Binding this YdhG-like domain-containing protein means covering a chemically mixed surface. Its strands and loops present aromatic rings and a methionine alongside hydroxyl groups and positively charged side chains, so a partner has to bury the greasy parts without stranding the polar ones. The binder is a 68-residue minibinder that meets the site with two helices.

Target sequence: MAQRYDTVDEYVASFPVEVQVKLQAMRATVRAAAPAAVELISYGMPTYKLHGRALVHFAGWTSYLSLYPTPAEDGTDGALERELRPYRATKATARFPLDRELPLPLVARIVEALLRQREDGLGS

Starting binder: DEEELKEEIKEMKEFFQEIVEEFIEEISKTPDEKTRKEKIKFFRALIEEMVEYFRENLKRFREEEQEQ

Backbone model:
């Protein structure tokens, strides 16, 4: 079985119009925060790879958008964890309800933290 | 390179675990039978893609170990 969609444009177009607006806002935020990442579809959802390795994914569901992975809780910025906690569904997943505005600045900070952790973990 | 590959596989495993749980939850909360069947079909295709990921990356892992 192949992927349902070949591009993020096609993926977004498959959702109701009001959800498309939020998906495009999240997409734009992720791309701005990780401009070196390559955008593609993997596992049926938007995926951003940096140097051939997946950095972050997001997806639309019936009542929320999800983002994977969240940065580790023992990060260097306790302020980020405080802002993230209301949206943290599991240790590795954030869920952003569709019935309210997306916290796009938080999304950007999450991606920036993932980039930092990727660099620290590789010992660069 | 082997340690970088192990870390990548661990991250993908964790990601797969998260989205599998979300699909199961989404399917279980879908009352419309036609819609639920479409989600199950999509989920099966997703699982096949996950299996292929492991096939490719475990093959790379074995090849790298043997070439050292």
């Amino acid at each position: 079985m192949a992927q349902r969609y070949d591009t993020v444009d096609e993926y977004v177009a498959s959702f109701p119009v009001e959800v498309q607006v939020k998906l495009q806002a999240m997409r734009a935020t992720v791309r701005a925060a990780a401009p070196a990442a390559v955008e593609l579809i993997s596992y049926g959802m938007p995926t951003y790879k940096l140097h051939g390795r997946a950095l972050v994914h997001f997806a639309g569901w019936t009542s929320y958008l999800s983002l994977y992975p969240t940065p580790a809780e023992d990060g260097t910025d306790g302020a980020l964890e405080r802002e993230l906690r209301p949206y943290r569904a599991t240790k590795a997943t954030a869920r952003f309800p569709l019935d309210r505005e997306l916290p796009l600045p938080l999304v950007a900070r999450i991606v920036e933290a993932l980039l930092r952790q990727r660099e620290d973990g590789l010992g660069s | 390179d082997e340690e970088e590959l192990k870390e990548e596989i661990k991250e993908m495993k964790e990601f797969f675990q998260e989205i599998v749980e979300e699909f199961i939850e989404e399917i279980s909360k879908t009352p419309d039978e036609k819609t639920r069947k479409e989600k199950i079909k999509f989920f099966r295709a997703l699982i096949e893609e996950m299996v292929e990921y492991f096939r490719e990356n475990l093959k790379r892992f074995r090849e790298e170990e043997q070439e050292q």

All structures and outcomes here are computed, not measured. Each design is compared with the parent sequence, meaning the best one so far.

## Design 1: I19L

Binder Ile19, in the first helix, rests against target Met45 and Tyr68. Predicted affinity falls sharply with leucine, and no reliable complex emerges. The two side chains differ in branching, so shape may matter in this sequence, but there are no new contacts to confirm that.

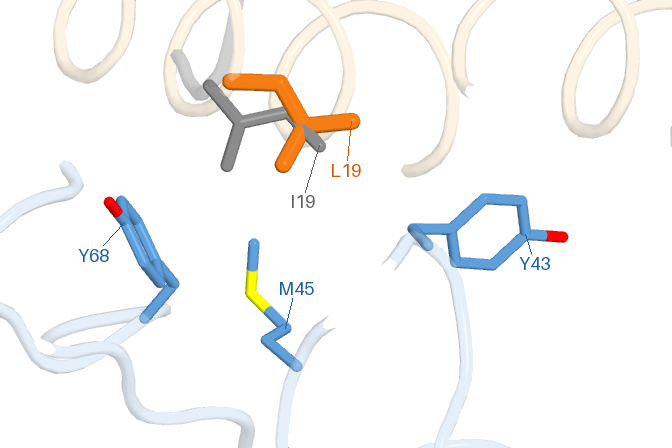
I19L overlaid on the parent pose near target Tyr43, Met45 and Tyr68, with the old side chain gray, the new one orange and target residues blue. In every panel, a dashed line is a polar contact in that particular model; a bond that most other predictions lack is treated as absent in the text.

## Design 2: K39H/L46M

In the binder's second helix, Lys39 hydrogen-bonds to target Thr62 and Leu46 lies against target Tyr43. The pair is predicted to be very harmful, leaving the binding mode uncertain. Histidine's shorter reach or methionine's flexibility could be responsible.

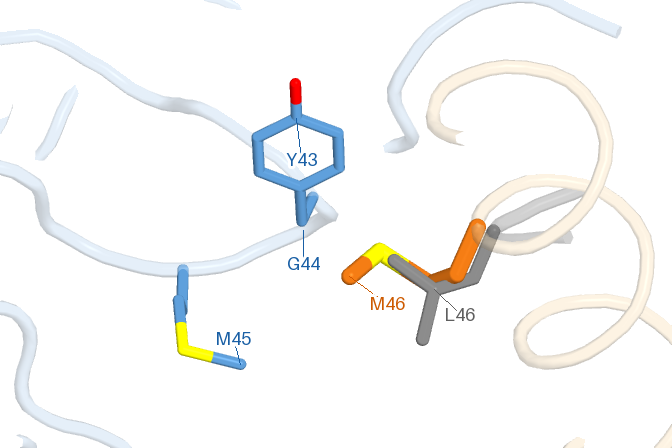
L46M overlaid on the parent pose beside target Tyr43, Gly44 and Met45.

## Design 3: E26Q

Binder Glu26 lies against target Trp61 and hydrogen-bonds to Thr62, including its backbone. With glutamine, predicted affinity drops steeply and the model cannot place the binder with confidence. This swap keeps the size but removes the charge and turns one acceptor into a donor, suggesting that the loop prefers a carboxylate.

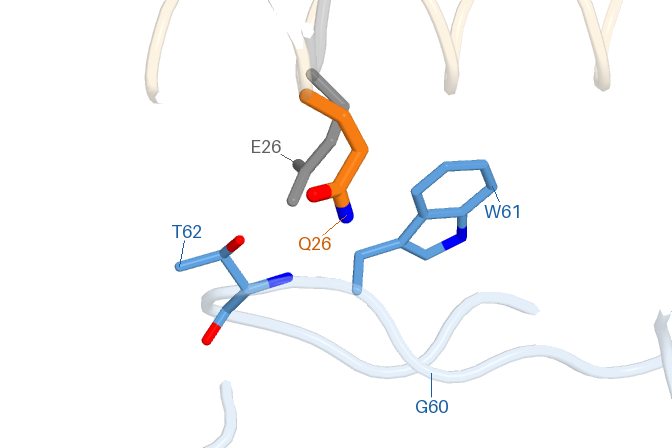
E26Q overlaid on the parent pose at target Gly60, Trp61 and Thr62.

## Design 4: E4Q

Binder Glu4 only grazes target Arg53 and Leu122. The swap is predicted to be harmless, though not an improvement, so the parent sequence stays. Gln4 still brushes Leu122, and the charge probably matters little this far toward the rim.

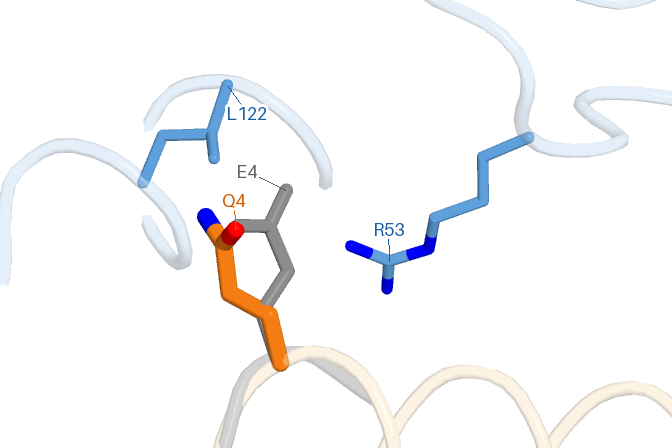
E4Q near target Arg53 and Leu122.

## Design 5: E11W

Binder Glu11 forms salt bridges with target Arg53 and Arg118. Predicted affinity falls. The tryptophan finds target His57 and Pro69, but that packing apparently cannot repay the loss of charge pairing with the arginines.

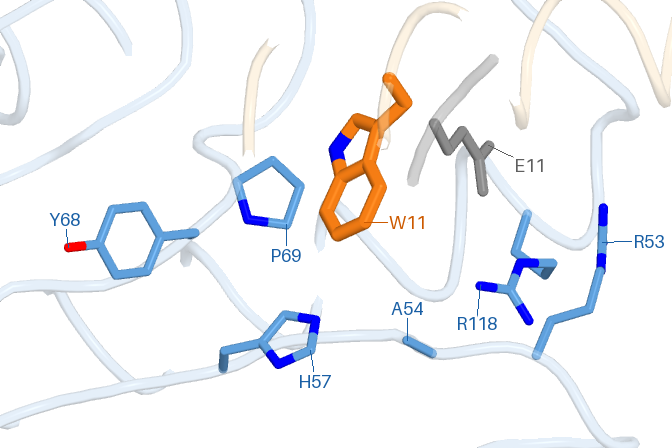
E11W among target Arg53, His57, Pro69 and Arg118.

## Design 6: F15Y

Binder Phe15 nestles among target Tyr43, Met45, His57 and Tyr68. Adding a hydroxyl is predicted to be severely harmful, and no dependable pose remains. The pocket may lack either room or a hydrogen-bond partner for the extra oxygen.

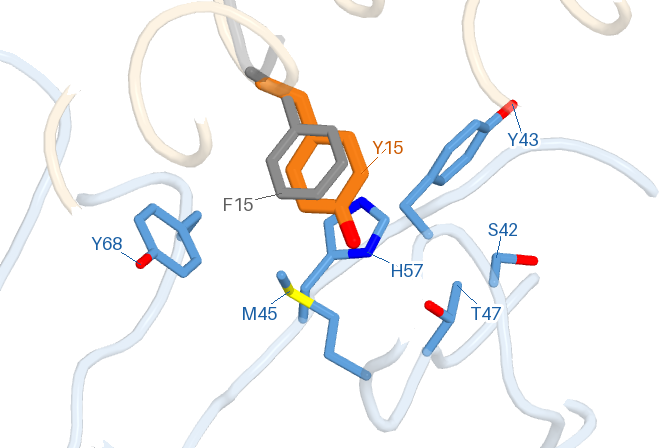
F15Y overlaid on the parent pose amid target Tyr43, Met45, His57 and Tyr68.

## Design 7: E25K/M50V

Binder Glu25 pairs with target Arg95, while binder Met50 leans on target Tyr43. Predicted affinity falls, and the binder docks differently. Lys25 has no lasting contact and Val50 merely skims target Trp61. Reversing a charge beside arginine and shortening a packing side chain are both plausible causes.

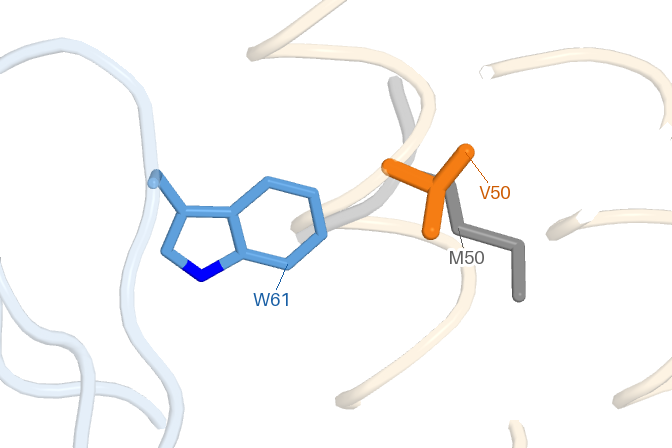
M50V near target Trp61, with the old binder overlaid on the new pose.

## Design 8: E18M

Binder Glu18 packs against target Tyr68, Thr90 and Ala92 and hydrogen-bonds to Thr90 and Thr93. Methionine is predicted to be harmful. It touches Tyr68, Ala92 and Thr93 but makes neither hydrogen bond, and binder Glu22 loses its bond to Tyr68. Packing alone seems insufficient beside this threonine-bearing loop.

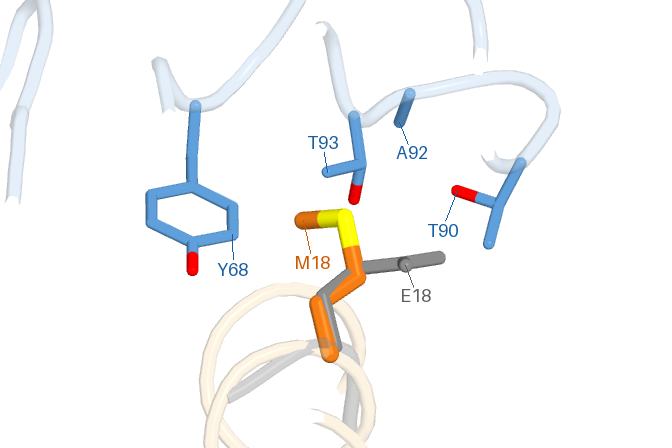
E18M with target Tyr68, Thr90, Ala92 and Thr93.

## Design 9: F42Q/E49M

Binder Phe42 covers target Arg4 and Gly44. Binder Glu49 sits against target Tyr43 and hydrogen-bonds to its backbone and to Gln3. Together the swaps bring a large fall in predicted affinity, with no trustworthy complex. An aromatic face and a polar tip disappear at once, so their effects cannot be separated.

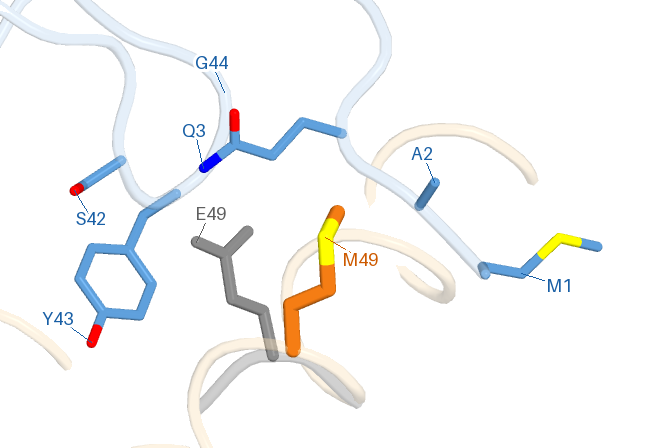
E49M overlaid on the parent pose near target Gln3, Tyr43 and Gly44.

## Design 10: E8Y

Binder Glu8 lies along target Arg53. Predicted affinity falls with tyrosine, although the ring also packs there. The contacts do not explain this, but a nearby negative charge may suit the arginine even without a salt bridge.

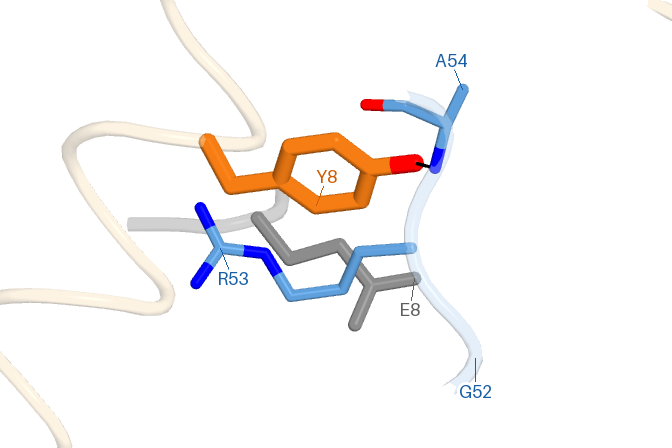
E8Y beside target Gly52, Arg53 and Ala54.

## Design 11: L46I/E49K

Binder Leu46 and Glu49 both flank target Tyr43, with Glu49 also bonding to its backbone and to target Gln3. Predicted affinity rises, and this becomes the parent sequence.

Ile46 and Lys49 both pack on Tyr43, and the old hydrogen bonds vanish, so those were evidently dispensable. Binder Phe43 now reaches target Trp61, while binder Phe42 leaves target Gly44. The second helix may be seated better, though neither swap can be credited alone.

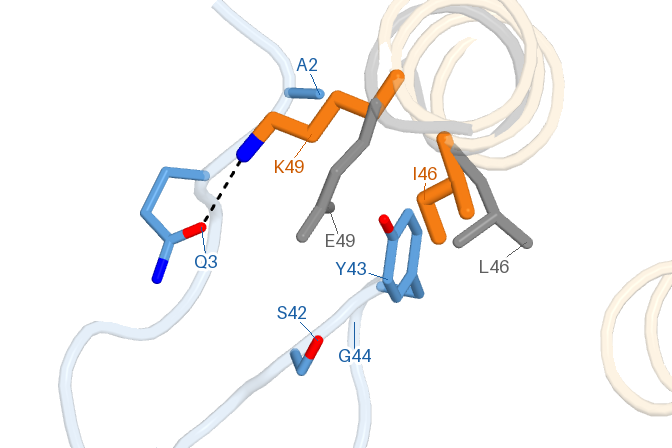
L46I/E49K around target Gln3, Tyr43 and Gly44.

## Design 12: Y53D

Binder Tyr53, in the second helix, makes only glancing contact with target Tyr43. Aspartate is predicted to be helpful and joins L46I/E49K in the parent sequence.

Asp53 both packs against Tyr43 and hydrogen-bonds to it. A short acceptor probably serves this partly polar ring better than a bulky, loosely engaged neighbor. Elsewhere, binder Glu14 gains packing on target Ala92, and binder Met12 eases off Tyr43.

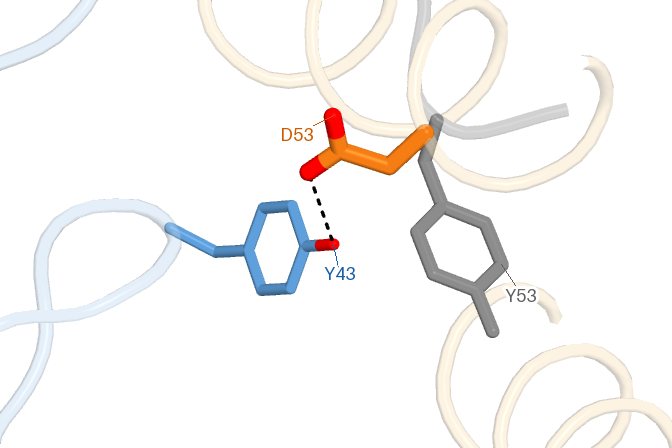
Y53D next to target Tyr43.

## Design 13: E22A

Binder Glu22 hydrogen-bonds to target Trp61, Tyr64, Ser66 and Tyr68, packs against the aromatic rings and forms a salt bridge with Arg95. Predicted affinity plunges with alanine, which keeps only the Trp61 packing. Binder Glu25 picks up Arg95, but that apparently cannot replace a carboxylate sitting amid a cluster of donors. Binder Glu8 and Glu14 also lose packing contacts.

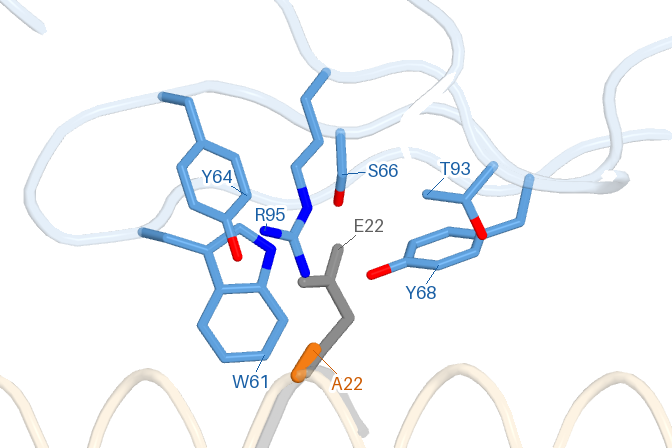
E22A facing target Trp61, Tyr64, Ser66, Tyr68 and Arg95.

## Design 14: E8W/M50L

Binder Glu8 contacts target Arg53, and binder Met50 contacts target Tyr43. The combination is predicted to be harmful. Leu50 holds on to Tyr43, but Trp8 finds no stable partner. The first helix's contacts also rearrange, with Ile19 trading target Tyr68 for Trp61 and Glu22 losing its bond to target Ser66. This fits the earlier result with a ring at position 8, though M50L may contribute.

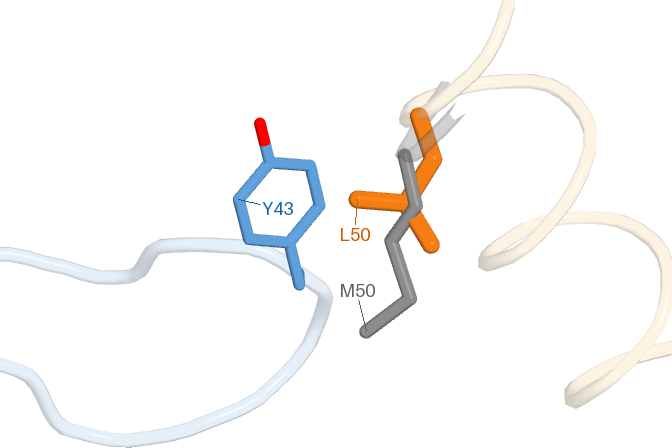
M50L against target Tyr43.

## Design 15: M12D/I19L

Binder Met12 now scarcely reaches target Tyr43, while binder Ile19 rests on target Met45 and Tyr68. Predicted affinity is essentially unchanged, and the parent sequence is kept.

Asp12 makes no persistent contact, Leu19 packs on Met45 and Trp61, and binder Glu22 loses its bond to target Ser66. I19L was very harmful in the first design's prediction, so its effect depends on context. The revised second helix or M12D may be what accommodates it.

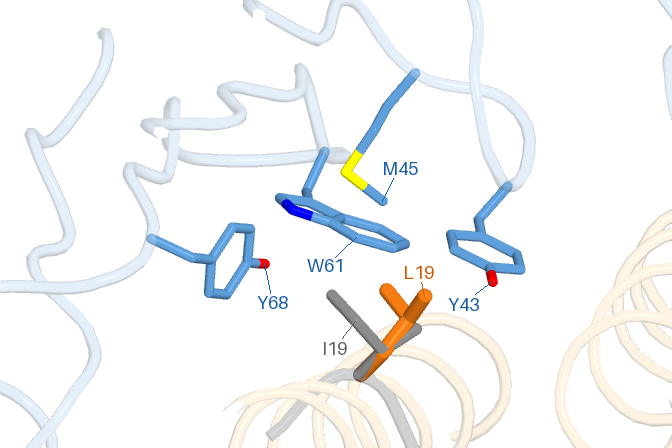
I19L among target Tyr43, Met45, Trp61 and Tyr68.

## Design 16: E11F/F42H

Binder Glu11 bridges target Arg53 and Arg118, and binder Phe42 lies on target Arg4. Predicted affinity falls a long way, and the pose becomes unreliable. Each swap echoes an earlier loss, by putting a ring at position 11 or a more polar group at 42, but their shares are unknown.

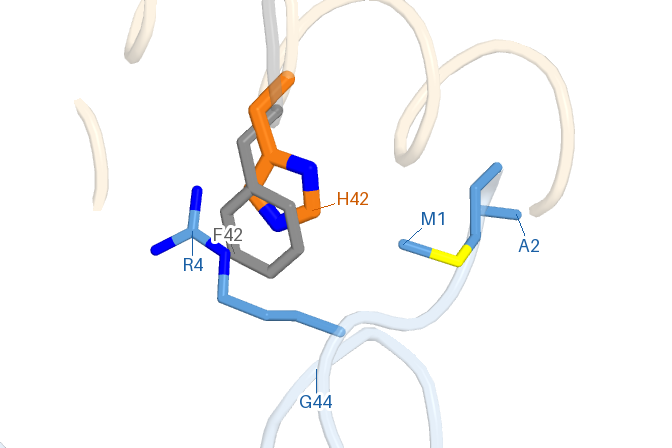
F42H overlaid on the parent pose near target Met1, Ala2, Arg4 and Gly44.

## Design 17: E14D/E21R

Binder Glu14 forms a salt bridge with target Lys91 and touches Ala92, while binder Glu21 just brushes target Thr90. The pair is predicted to be harmless but no better, and is not carried forward.

The shorter Asp14 loses steady contact, and Arg21 stays marginal. Binder Glu25 gains a bridge to target Arg95 as binder Glu22 lets go of target Ser66. The Lys91 bridge may be worth little, or these changes may cancel.

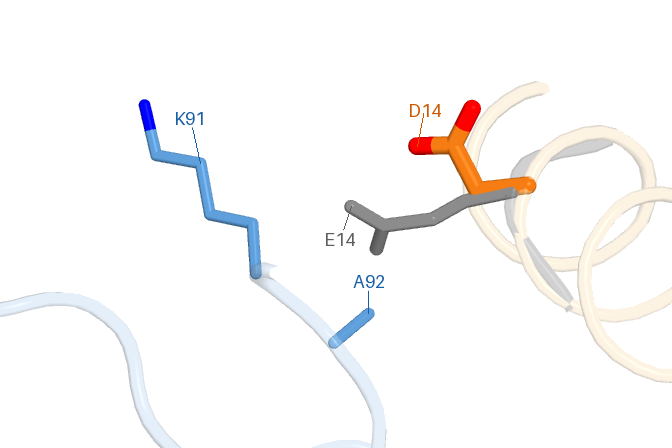
E14D near target Lys91 and Ala92.

## What this target wants

The best design overall is design 12, carrying L46I/E49K/Y53D. Its modelled interface is confident, and its predicted affinity is far above that of the start.

Final binder: DEEELKEEIKEMKEFFQEIVEEFIEEISKTPDEKTRKEKIKFFRAIIEKMVEDFRENLKRFREEEQEQ

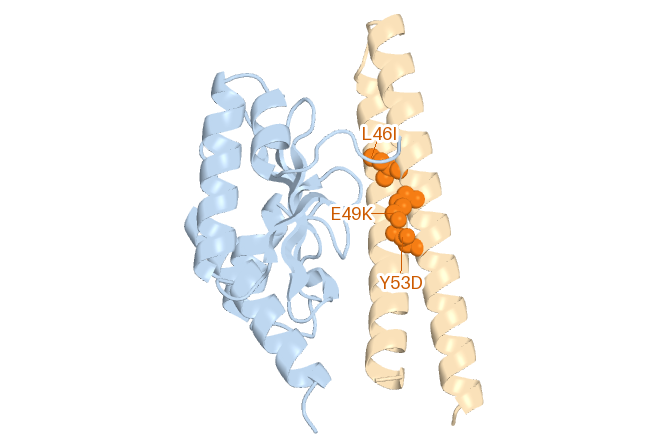
The final complex, with the target pale blue, the binder pale orange and side chains that differ from the start as orange spheres.

On the binder's first helix, the predictions favor a nonpolar center surrounded by well-placed carboxylates. Phe15 fills the pocket formed by target Tyr43, Met45, His57 and Tyr68, supported by an aliphatic side chain at 19, where isoleucine is the safer choice. Binder Glu22 serves the donors around target Tyr68 and Arg95, Glu26 the Thr62 loop, Glu18 the Thr90 and Thr93 hydroxyls, and Glu11 the Arg53 and Arg118 pair.

On the second helix, they favor surrounding target Tyr43 with binder Ile46, Lys49 and Met50, plus the hydrogen-bonding Asp53. Binder Phe43 on target Trp61 and Phe42 on target Arg4 extend the contact, although the evidence for positions 42, 46, 49 and 50 comes only from paired swaps.

The predictions argue against a hydroxyl on binder residue 15, aromatic rings at 8 or 11, and neutralizing 18, 22 or 26. Binder positions 4, 12, 14 and 21 look more forgiving, at least for the swaps tried.